# Mutations in a nanobody designed against a Variovorax nucleoside 2-deoxyribosyltransferase

Target, nucleoside 2-deoxyribosyltransferase from Variovorax: MPTRPRVYLAGPDVFRPDAAEHFALMAAVCERLGLEALSPFDASINAGTSPHTIYAKNMELLRSAQGVVANLAPFRGAEPDSGTVFEVGVASALGLPVVGYGAKGVGVILVSAATLAPTAEDALQVMAGRLKS

Starting nanobody (VHH), numbered sequentially along the chain: QVQLVESGGGLVQAGGSLRLSCAASGFTEDIVLGAWYRQAPGKEREWVAAINVLSGKTRYADSVKGRFTISRDNAKNTVYLQMNSLKPEDTAVYYCNVVDLDEDDKPEHYWGQGTQVTVSA

A model of the two together, with the target as the first chain:
């Protein structure tokens, strides 16, 4: 439907000290590949406040996307970020394609809900291939 | 060969303005991102602002929002940083960063030599 398919960028990258820089780069790569990046970081910097408002904006972005690229790297331990895994679950239930990257060892349900790629760039390239007509 | 030529730094009093320029040449493919970083003495280099070359969308570090404006002139392949309402804490060497993608679509960063900005009280 959109001329450039929209891809939601899920991951704990919003907690990085360099989050703004990271999402600027991810958005530029998306655009070069013919995709529009939907960044939860942009929503959080505009909302500025409550967890409920941030959650609502992230769900709005997710529902408007045609796919999800998720950072599944270990976060604060051996497991991926729980918020990211939740968003993968929501995307799967909505029938959206999901490509995860950085996974070290994820459970059976998560590998069934997402295609895995080694890097963010690889994941974006896989997603671009799926969404372009 | 890739070249970045920075200009516009200098000494200015608090509350003043400066405009930095970064002229890029020698790229065989289209650049995807223009950015500015800065490094104050004894501190790590920090990101200041970025502009997506295709969409024109801009992003800023919290410390400079509302005071700095990044822009570009695609015809001249030049990235600008307009710095208004300067504060002594903005004193740093400012570096231009331009990002291109290699043939594997991996980001490749190019850096200028830096230009000194000094803001006196």

All structures and binding effects are predictions from computer-modelled interfaces, not measurements.

## 1. V32I, N52D and D105N

Binder Val32 (CDR1) rests on target Ala28 and Arg32. Asn52 (CDR2) grazes target Ala27, Ala28 and Glu31, and Asp105 (CDR3) grazes target Leu33, Glu121 and Gln125. Should these mutations be adopted, the target is predicted to be held more tightly, so the variant becomes the working design.

Ile32 keeps the same partners, Asp52 hydrogen-bonds to the Ala28 backbone, and binder Ser55 now meets Glu31. Asn105 remains peripheral but removes a negative charge near Glu121. Any of these changes could contribute.

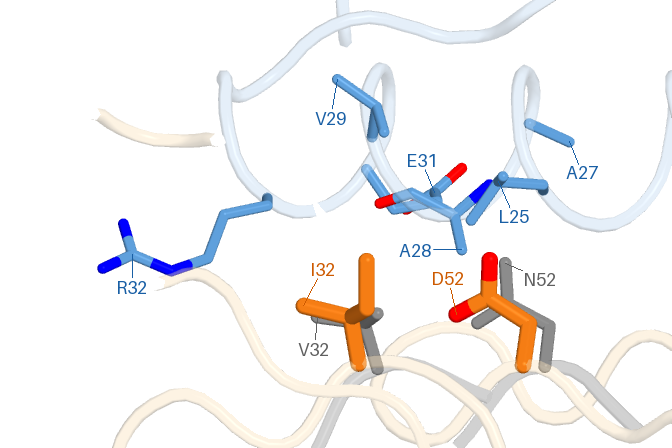
V32I and N52D beside target Ala28, Glu31 and Arg32, with old side chains gray, new ones orange and target residues blue. Throughout, dashed lines are the polar contacts of just the one model drawn; the text counts only contacts that most of the models share.

## 2. R59M and P107N

Binder Arg59 (CDR2) lies against target Ala24 and forms a salt bridge with Asp42, while Pro107 (CDR3) covers target Leu25 and Glu121. The double variant's predicted binding is far weaker than the working design's, and it is discarded.

No reliable pose emerges. Methionine cannot form the salt bridge, a plausible cost, although P107N may share responsibility.

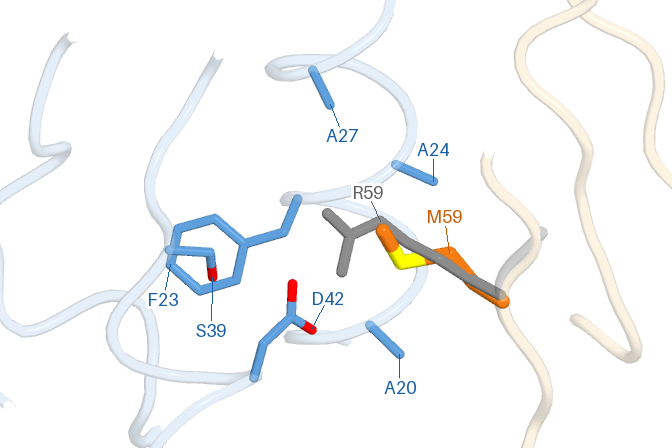
R59M, overlaid on the earlier pose, near target Ala24 and Asp42.

## 3. D30E and N105R

Binder Asp30 (CDR1) only brushes target Arg32, and Asn105 brushes target Glu121 and Gln125. Carrying both mutations, the binder is expected to bind worse than the working design, which stays.

Both new side chains look complementary in charge to their target neighbours, but the complex cannot be modelled confidently and the loss is unexplained.

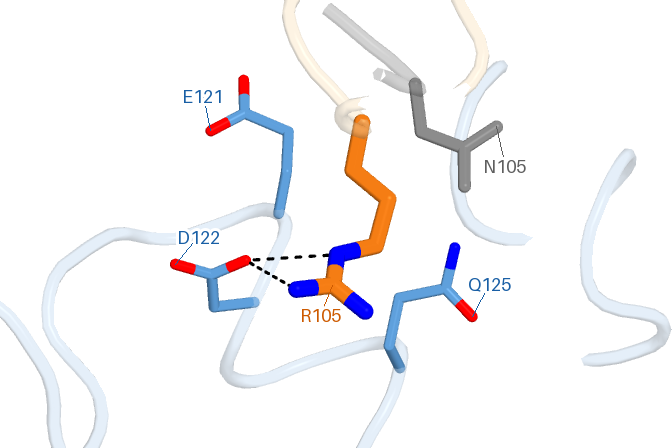
N105R near target Glu121, Asp122 and Gln125.

## 4. L33V and P107R

Binder Leu33 (CDR1) sits on target Leu25 and Ala28, and Pro107 also touches Leu25. Following these mutations, the target is predicted to be bound far worse, and neither is kept.

The binder's placement is uncertain. Valine may be too short for this nonpolar patch, and arginine may be too bulky beside it.

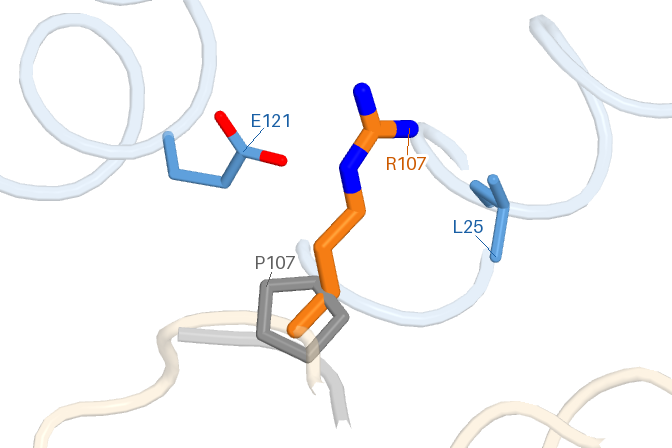
P107R near target Leu25 and Glu121.

## 5. E29D and D52S

Binder Glu29 (CDR1), paired with target Arg32 in the starting design, has no stable contact at this stage. Asp52 bonds to the backbone of target Ala28 and presses against Glu31. Should both mutations be adopted, the predicted hold on the target is much tighter, and this becomes the working design.

Asp29 also lacks a stable partner, and Ser52 touches the target only lightly, but binder Ser55 now hydrogen-bonds to Glu31. Removing a carboxylate beside Glu31 probably relieves repulsion, although D52S is not tested alone.

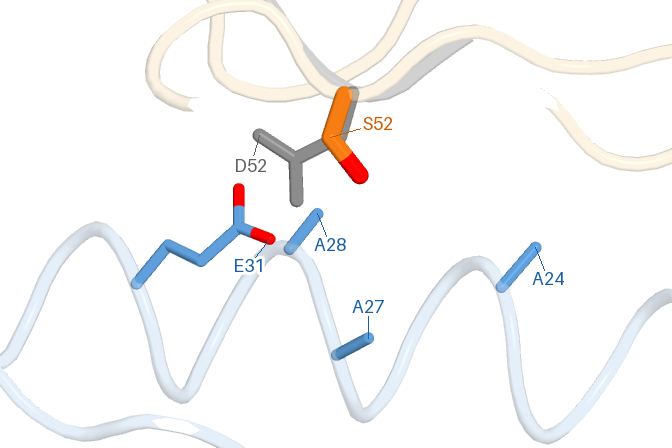
D52S near target Ala24, Ala28 and Glu31.

## 6. D30N, S52D and D104G

Binder Asp30 has no persistent partner, Ser52 skims target Ala24, Ala28 and Glu31, and Asp104 (CDR3) skims target Gln125. This variant's computed binding is weaker than the working design's, so it is set aside.

Asn30 and the backbone of binder Ile31 hydrogen-bond to target Arg32, while Gly104 stays marginal. Asp52 regains its bond to Ala28, but Ser55 loses its bond to Glu31. Together with step 5, this suggests that serine suits the vicinity of Glu31 better than aspartate does.

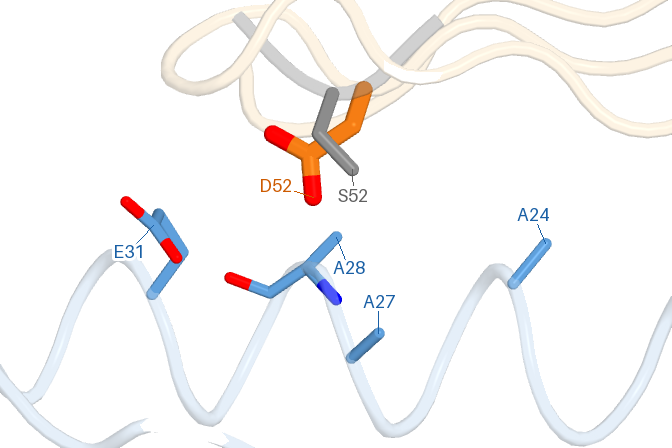
S52D near target Ala28 and Glu31.

## 7. L33I, S55R and N105Q

Binder Leu33 contacts target Leu25 and Ala28, Ser55 (CDR2) bonds to target Glu31, and Asn105 now bonds to target Gln125. Carrying these mutations, the binder is predicted to bind far worse, and the working design stands.

No dependable pose is found. Arginine may not fit where the small serine reaches Glu31, but the three effects cannot be separated.

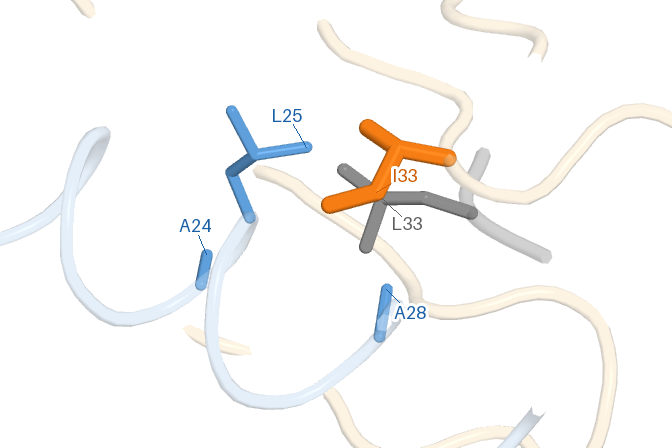
L33I near target Ala24, Leu25 and Ala28.

## 8. L33I and K57R

Binder Leu33 again starts against target Leu25 and Ala28, while Lys57 (CDR2) scarcely reaches target Asp42. Following these mutations, the target is expected to be bound worse, so they are dropped.

Ile33 adds contact with target Ala24, and Arg57 forms a salt bridge with Asp42. These gains do not explain the decline. Isoleucine, which branches closer to the backbone, may fit less comfortably than leucine.

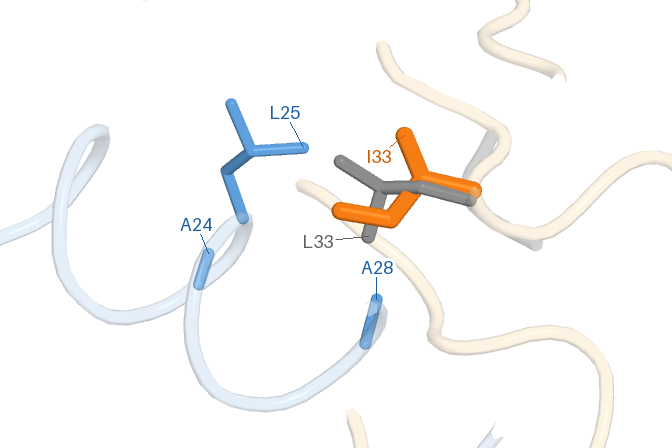
L33I against target Ala24, Leu25 and Ala28.

## 9. L54P, K57N and K106R

Binder Leu54 (CDR2) leans on target Glu31, and Lys57 grazes Asp42. Lys106 (CDR3) hydrogen-bonds to target Thr119 and touches Glu121. Should these mutations be adopted, the target is predicted to be held more weakly, and the working design is unchanged.

Pro54 still touches Glu31, binder Asn57 and Ser52 bond to it, and Arg106 switches to a salt bridge with target Asp122. The cause is unclear, although proline could strain CDR2.

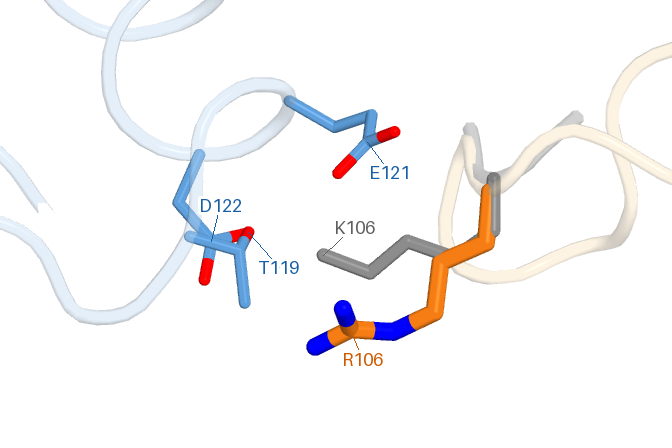
K106R near target Thr119, Glu121 and Asp122.

## 10. I32F, R59Y and V99I

Binder Ile32 nestles against target Ala28, Val29 and Arg32. Arg59 contacts target Ala24 and Asp42, and Val99 (CDR3) grazes target Leu25. The triple variant's modelled binding is far weaker than the working design's, and it is discarded.

Phe32 shifts to Leu25 and Ala28, Tyr59 lies on target Phe23 and Ala24, and Ile99 remains marginal. Binder Ser52 bonds to target Glu31, but this apparently cannot offset losing the Asp42 salt bridge and the packing against Val29 and Arg32.

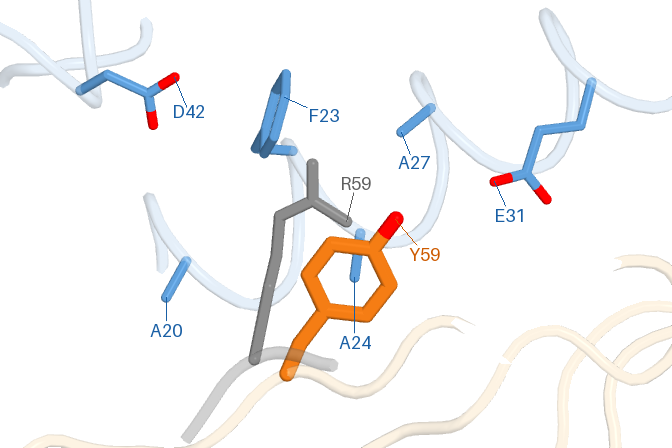
R59Y near target Phe23, Ala24 and Asp42.

## 11. D30N, P107T and H109R

Binder Asp30 lacks a steady partner, Pro107 covers target Leu25 and Glu121, and His109 (CDR3) brushes Leu25. Carrying these mutations, the binder is predicted to bind better and becomes the working design.

Asn30 hydrogen-bonds to target Arg32, Thr107 hydrogen-bonds to Glu121, and Arg109 forms a salt bridge with target Glu21. Elsewhere in the binder, Val99 settles on Leu25, Ser52 bonds to target Glu31, and Asn105 bonds to the Glu121 backbone. Supplying partners for the target's charged groups probably helps, though no single mutation can be credited.

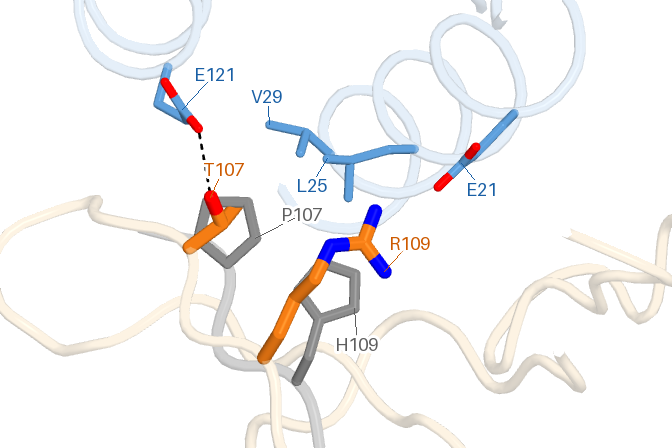
P107T and H109R near target Glu21, Leu25 and Glu121.

## 12. L54Q and D104S

Binder Leu54 rests on target Glu31 and Arg32, while Asp104 makes no lasting contact. Following these mutations, the target is expected to be bound about as well as by the working design, which is retained.

Gln54 trades contact with Arg32 for a hydrogen bond to the Glu31 backbone, and Ser104 remains unengaged. Both positions appear to tolerate these polar replacements.

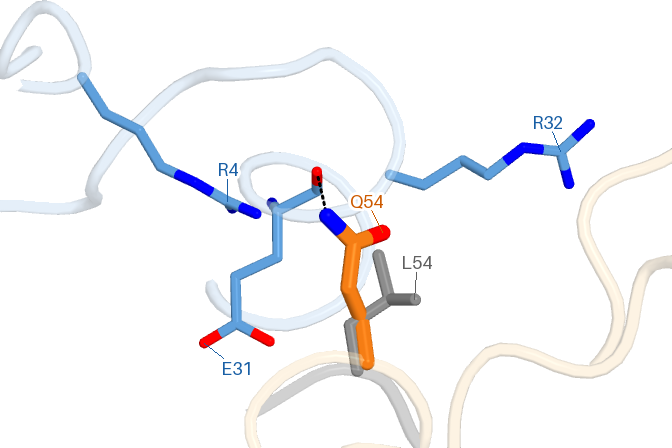
L54Q near target Glu31 and Arg32.

## 13. I32L, L33F and R59N

Binder Ile32 contacts target Ala28, Val29 and Arg32, and binder Leu33 covers target Ala24, Leu25 and Ala28. Arg59 lies along target Phe23 and Ala24 and pairs with Asp42. Should these mutations be adopted, the predicted hold is much weaker, so they are rejected.

Leu32 keeps the same partners, but Phe33 moves from Ala28 toward target Glu21, and Asn59 retains only Ala24. Binder Asn105 also loses a hydrogen bond to target Asp122. The missing salt bridge and the shifted packing are likely causes.

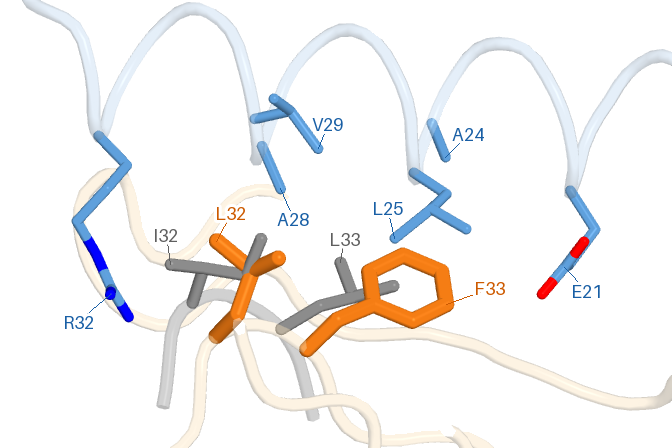
I32L and L33F near target Ala24, Leu25, Ala28 and Arg32.

## 14. R59K and R109N

Binder Arg59 and Arg109 form salt bridges with target Asp42 and Glu21, respectively. This variant's predicted binding is far weaker than the working design's, and it is not kept.

No trustworthy pose results. Asn109 gives up the charge facing Glu21, while Lys59 keeps its charge but may not reproduce arginine's reach and hydrogen bonding.

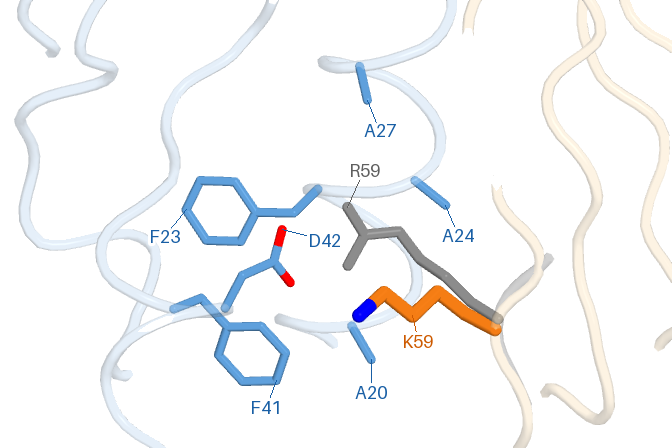
R59K, superimposed on the earlier pose, near target Phe23, Ala24 and Asp42.

## 15. I32L and L33N

Binder Ile32 and Leu33 together cover target Ala24, Leu25, Ala28, Val29 and Arg32. Carrying both mutations, the binder is expected to bind far worse, leaving the working design in place.

The pose is unresolved. Leu32 preserves its contacts in step 13, so suspicion falls mainly on Asn33, a polar amide facing a nonpolar helix surface.

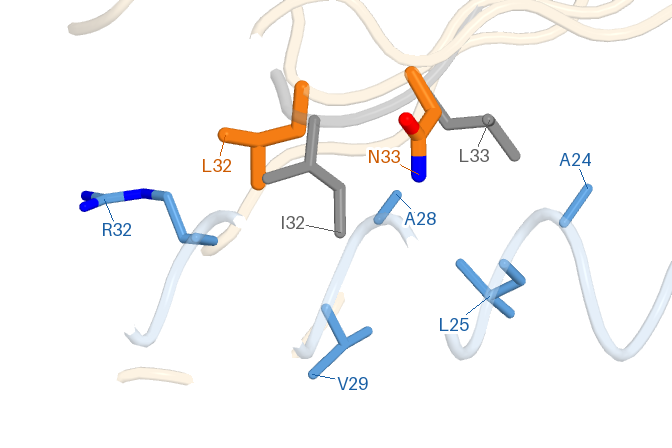
I32L and L33N, overlaid on the earlier pose, near target Leu25, Ala28 and Val29.

## 16. N30Q and R59I

Binder Asn30 hydrogen-bonds to target Arg32, and Arg59 engages target Phe23, Ala24 and Asp42. Following these mutations, the target is predicted to be bound far worse, and both are dropped.

Gln30 keeps the bond, whereas Ile59 touches only target Ala20. Binder Tyr37 loses its hold on target Glu21, and Asn105 loses its bond to target Asp122. Removing Arg59 seems the likelier cause, possibly loosening the wider interface.

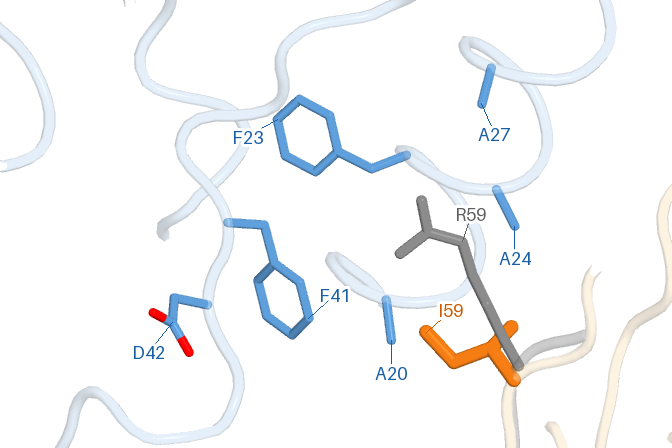
R59I near target Ala20, Ala24 and Asp42.

## 17. L54N, V99L and L101T

Binder Leu54 contacts target Glu31 and Arg32, Val99 contacts target Leu25, and Leu101 (CDR3) lies against Arg32. Should these mutations be adopted, the target is expected to be held far more weakly, so the working design stays.

Thr101 hydrogen-bonds to Arg32, but Asn54 and Leu99 hardly reach the target. Binder Leu33 also loses target Ala24, and Asn105 loses target Glu121. The lost packing probably outweighs the new bond.

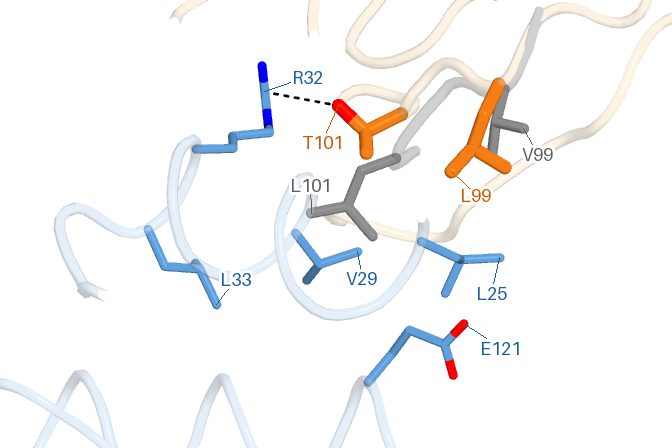
L101T and V99L near target Leu25 and Arg32.

## 18. I32A, L33K and K57S

Binder Ile32 and Leu33 cover the target helix from Ala24 to Arg32, while Lys57 grazes target Asp42. This variant's computed binding is far weaker than the working design's, and it is discarded.

No credible pose is obtained. Ala32 probably leaves a gap, and Lys33 would put a charge against the nonpolar patch.

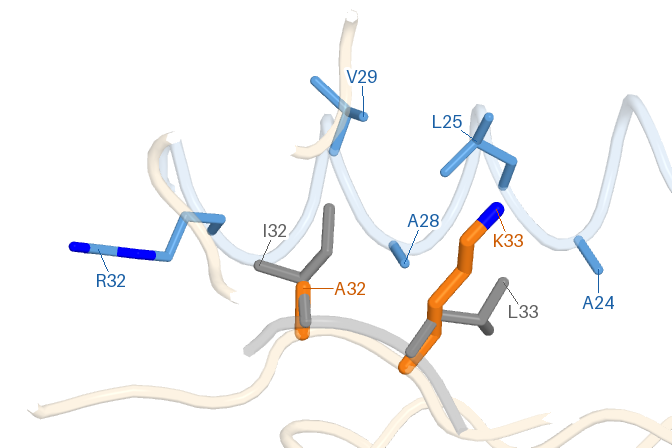
L33K and I32A, superimposed on the earlier pose, near target Leu25, Ala28 and Val29.

## Final design

The best design comes from step 11 and carries E29D, D30N, V32I, N52S, D105N, P107T and H109R. Its interface is modelled with confidence, and it is predicted to bind far better than the starting nanobody.

Final sequence: QVQLVESGGGLVQAGGSLRLSCAASGFTDNIILGAWYRQAPGKEREWVAAISVLSGKTRYADSVKGRFTISRDNAKNTVYLQMNSLKPEDTAVYYCNVVDLDEDNKTERYWGQGTQVTVSA

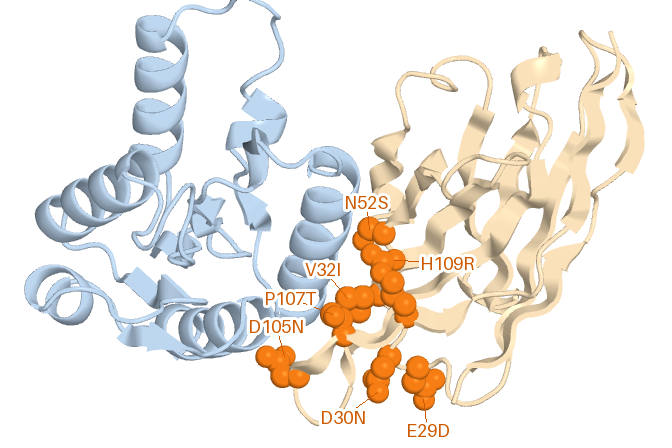
The final complex, with the target pale blue, the binder pale orange and side chains that differ from the start as orange spheres.

## What the target wants from a binder

The predictions favor closely fitted aliphatic side chains on the helix face formed by target Ala24, Leu25, Ala28 and Val29. Binder Ile32, Leu33 and Val99 cover it, with Leu101 against Arg32 at its edge. Every variant replacing binder Leu33 fares worse, even with isoleucine, although other mutations always accompany the change.

Around this patch, the predictions favor positive or neutral hydrogen-bonding partners for the target's acidic residues. Binder Arg59 pairs with Asp42, and every variant lacking it is predicted to bind far worse. Target Glu21 is met by binder Arg109 and by framework Tyr37 and Trp47. The small binder residues Ser52 and Ser55 bond to target Glu31, while Asn105 and Thr107 engage the Glu121–Asp122 region. Binder Asn30 supplies a hydrogen bond to target Arg32.

The predictions argue against replacing Arg59, returning aspartate to binder position 52, or putting aromatic, polar or shortened side chains at binder positions 32 and 33. They also caution against trading packing for a hydrogen bond or counting on an added salt bridge, since several variants gain such contacts yet are predicted to bind worse.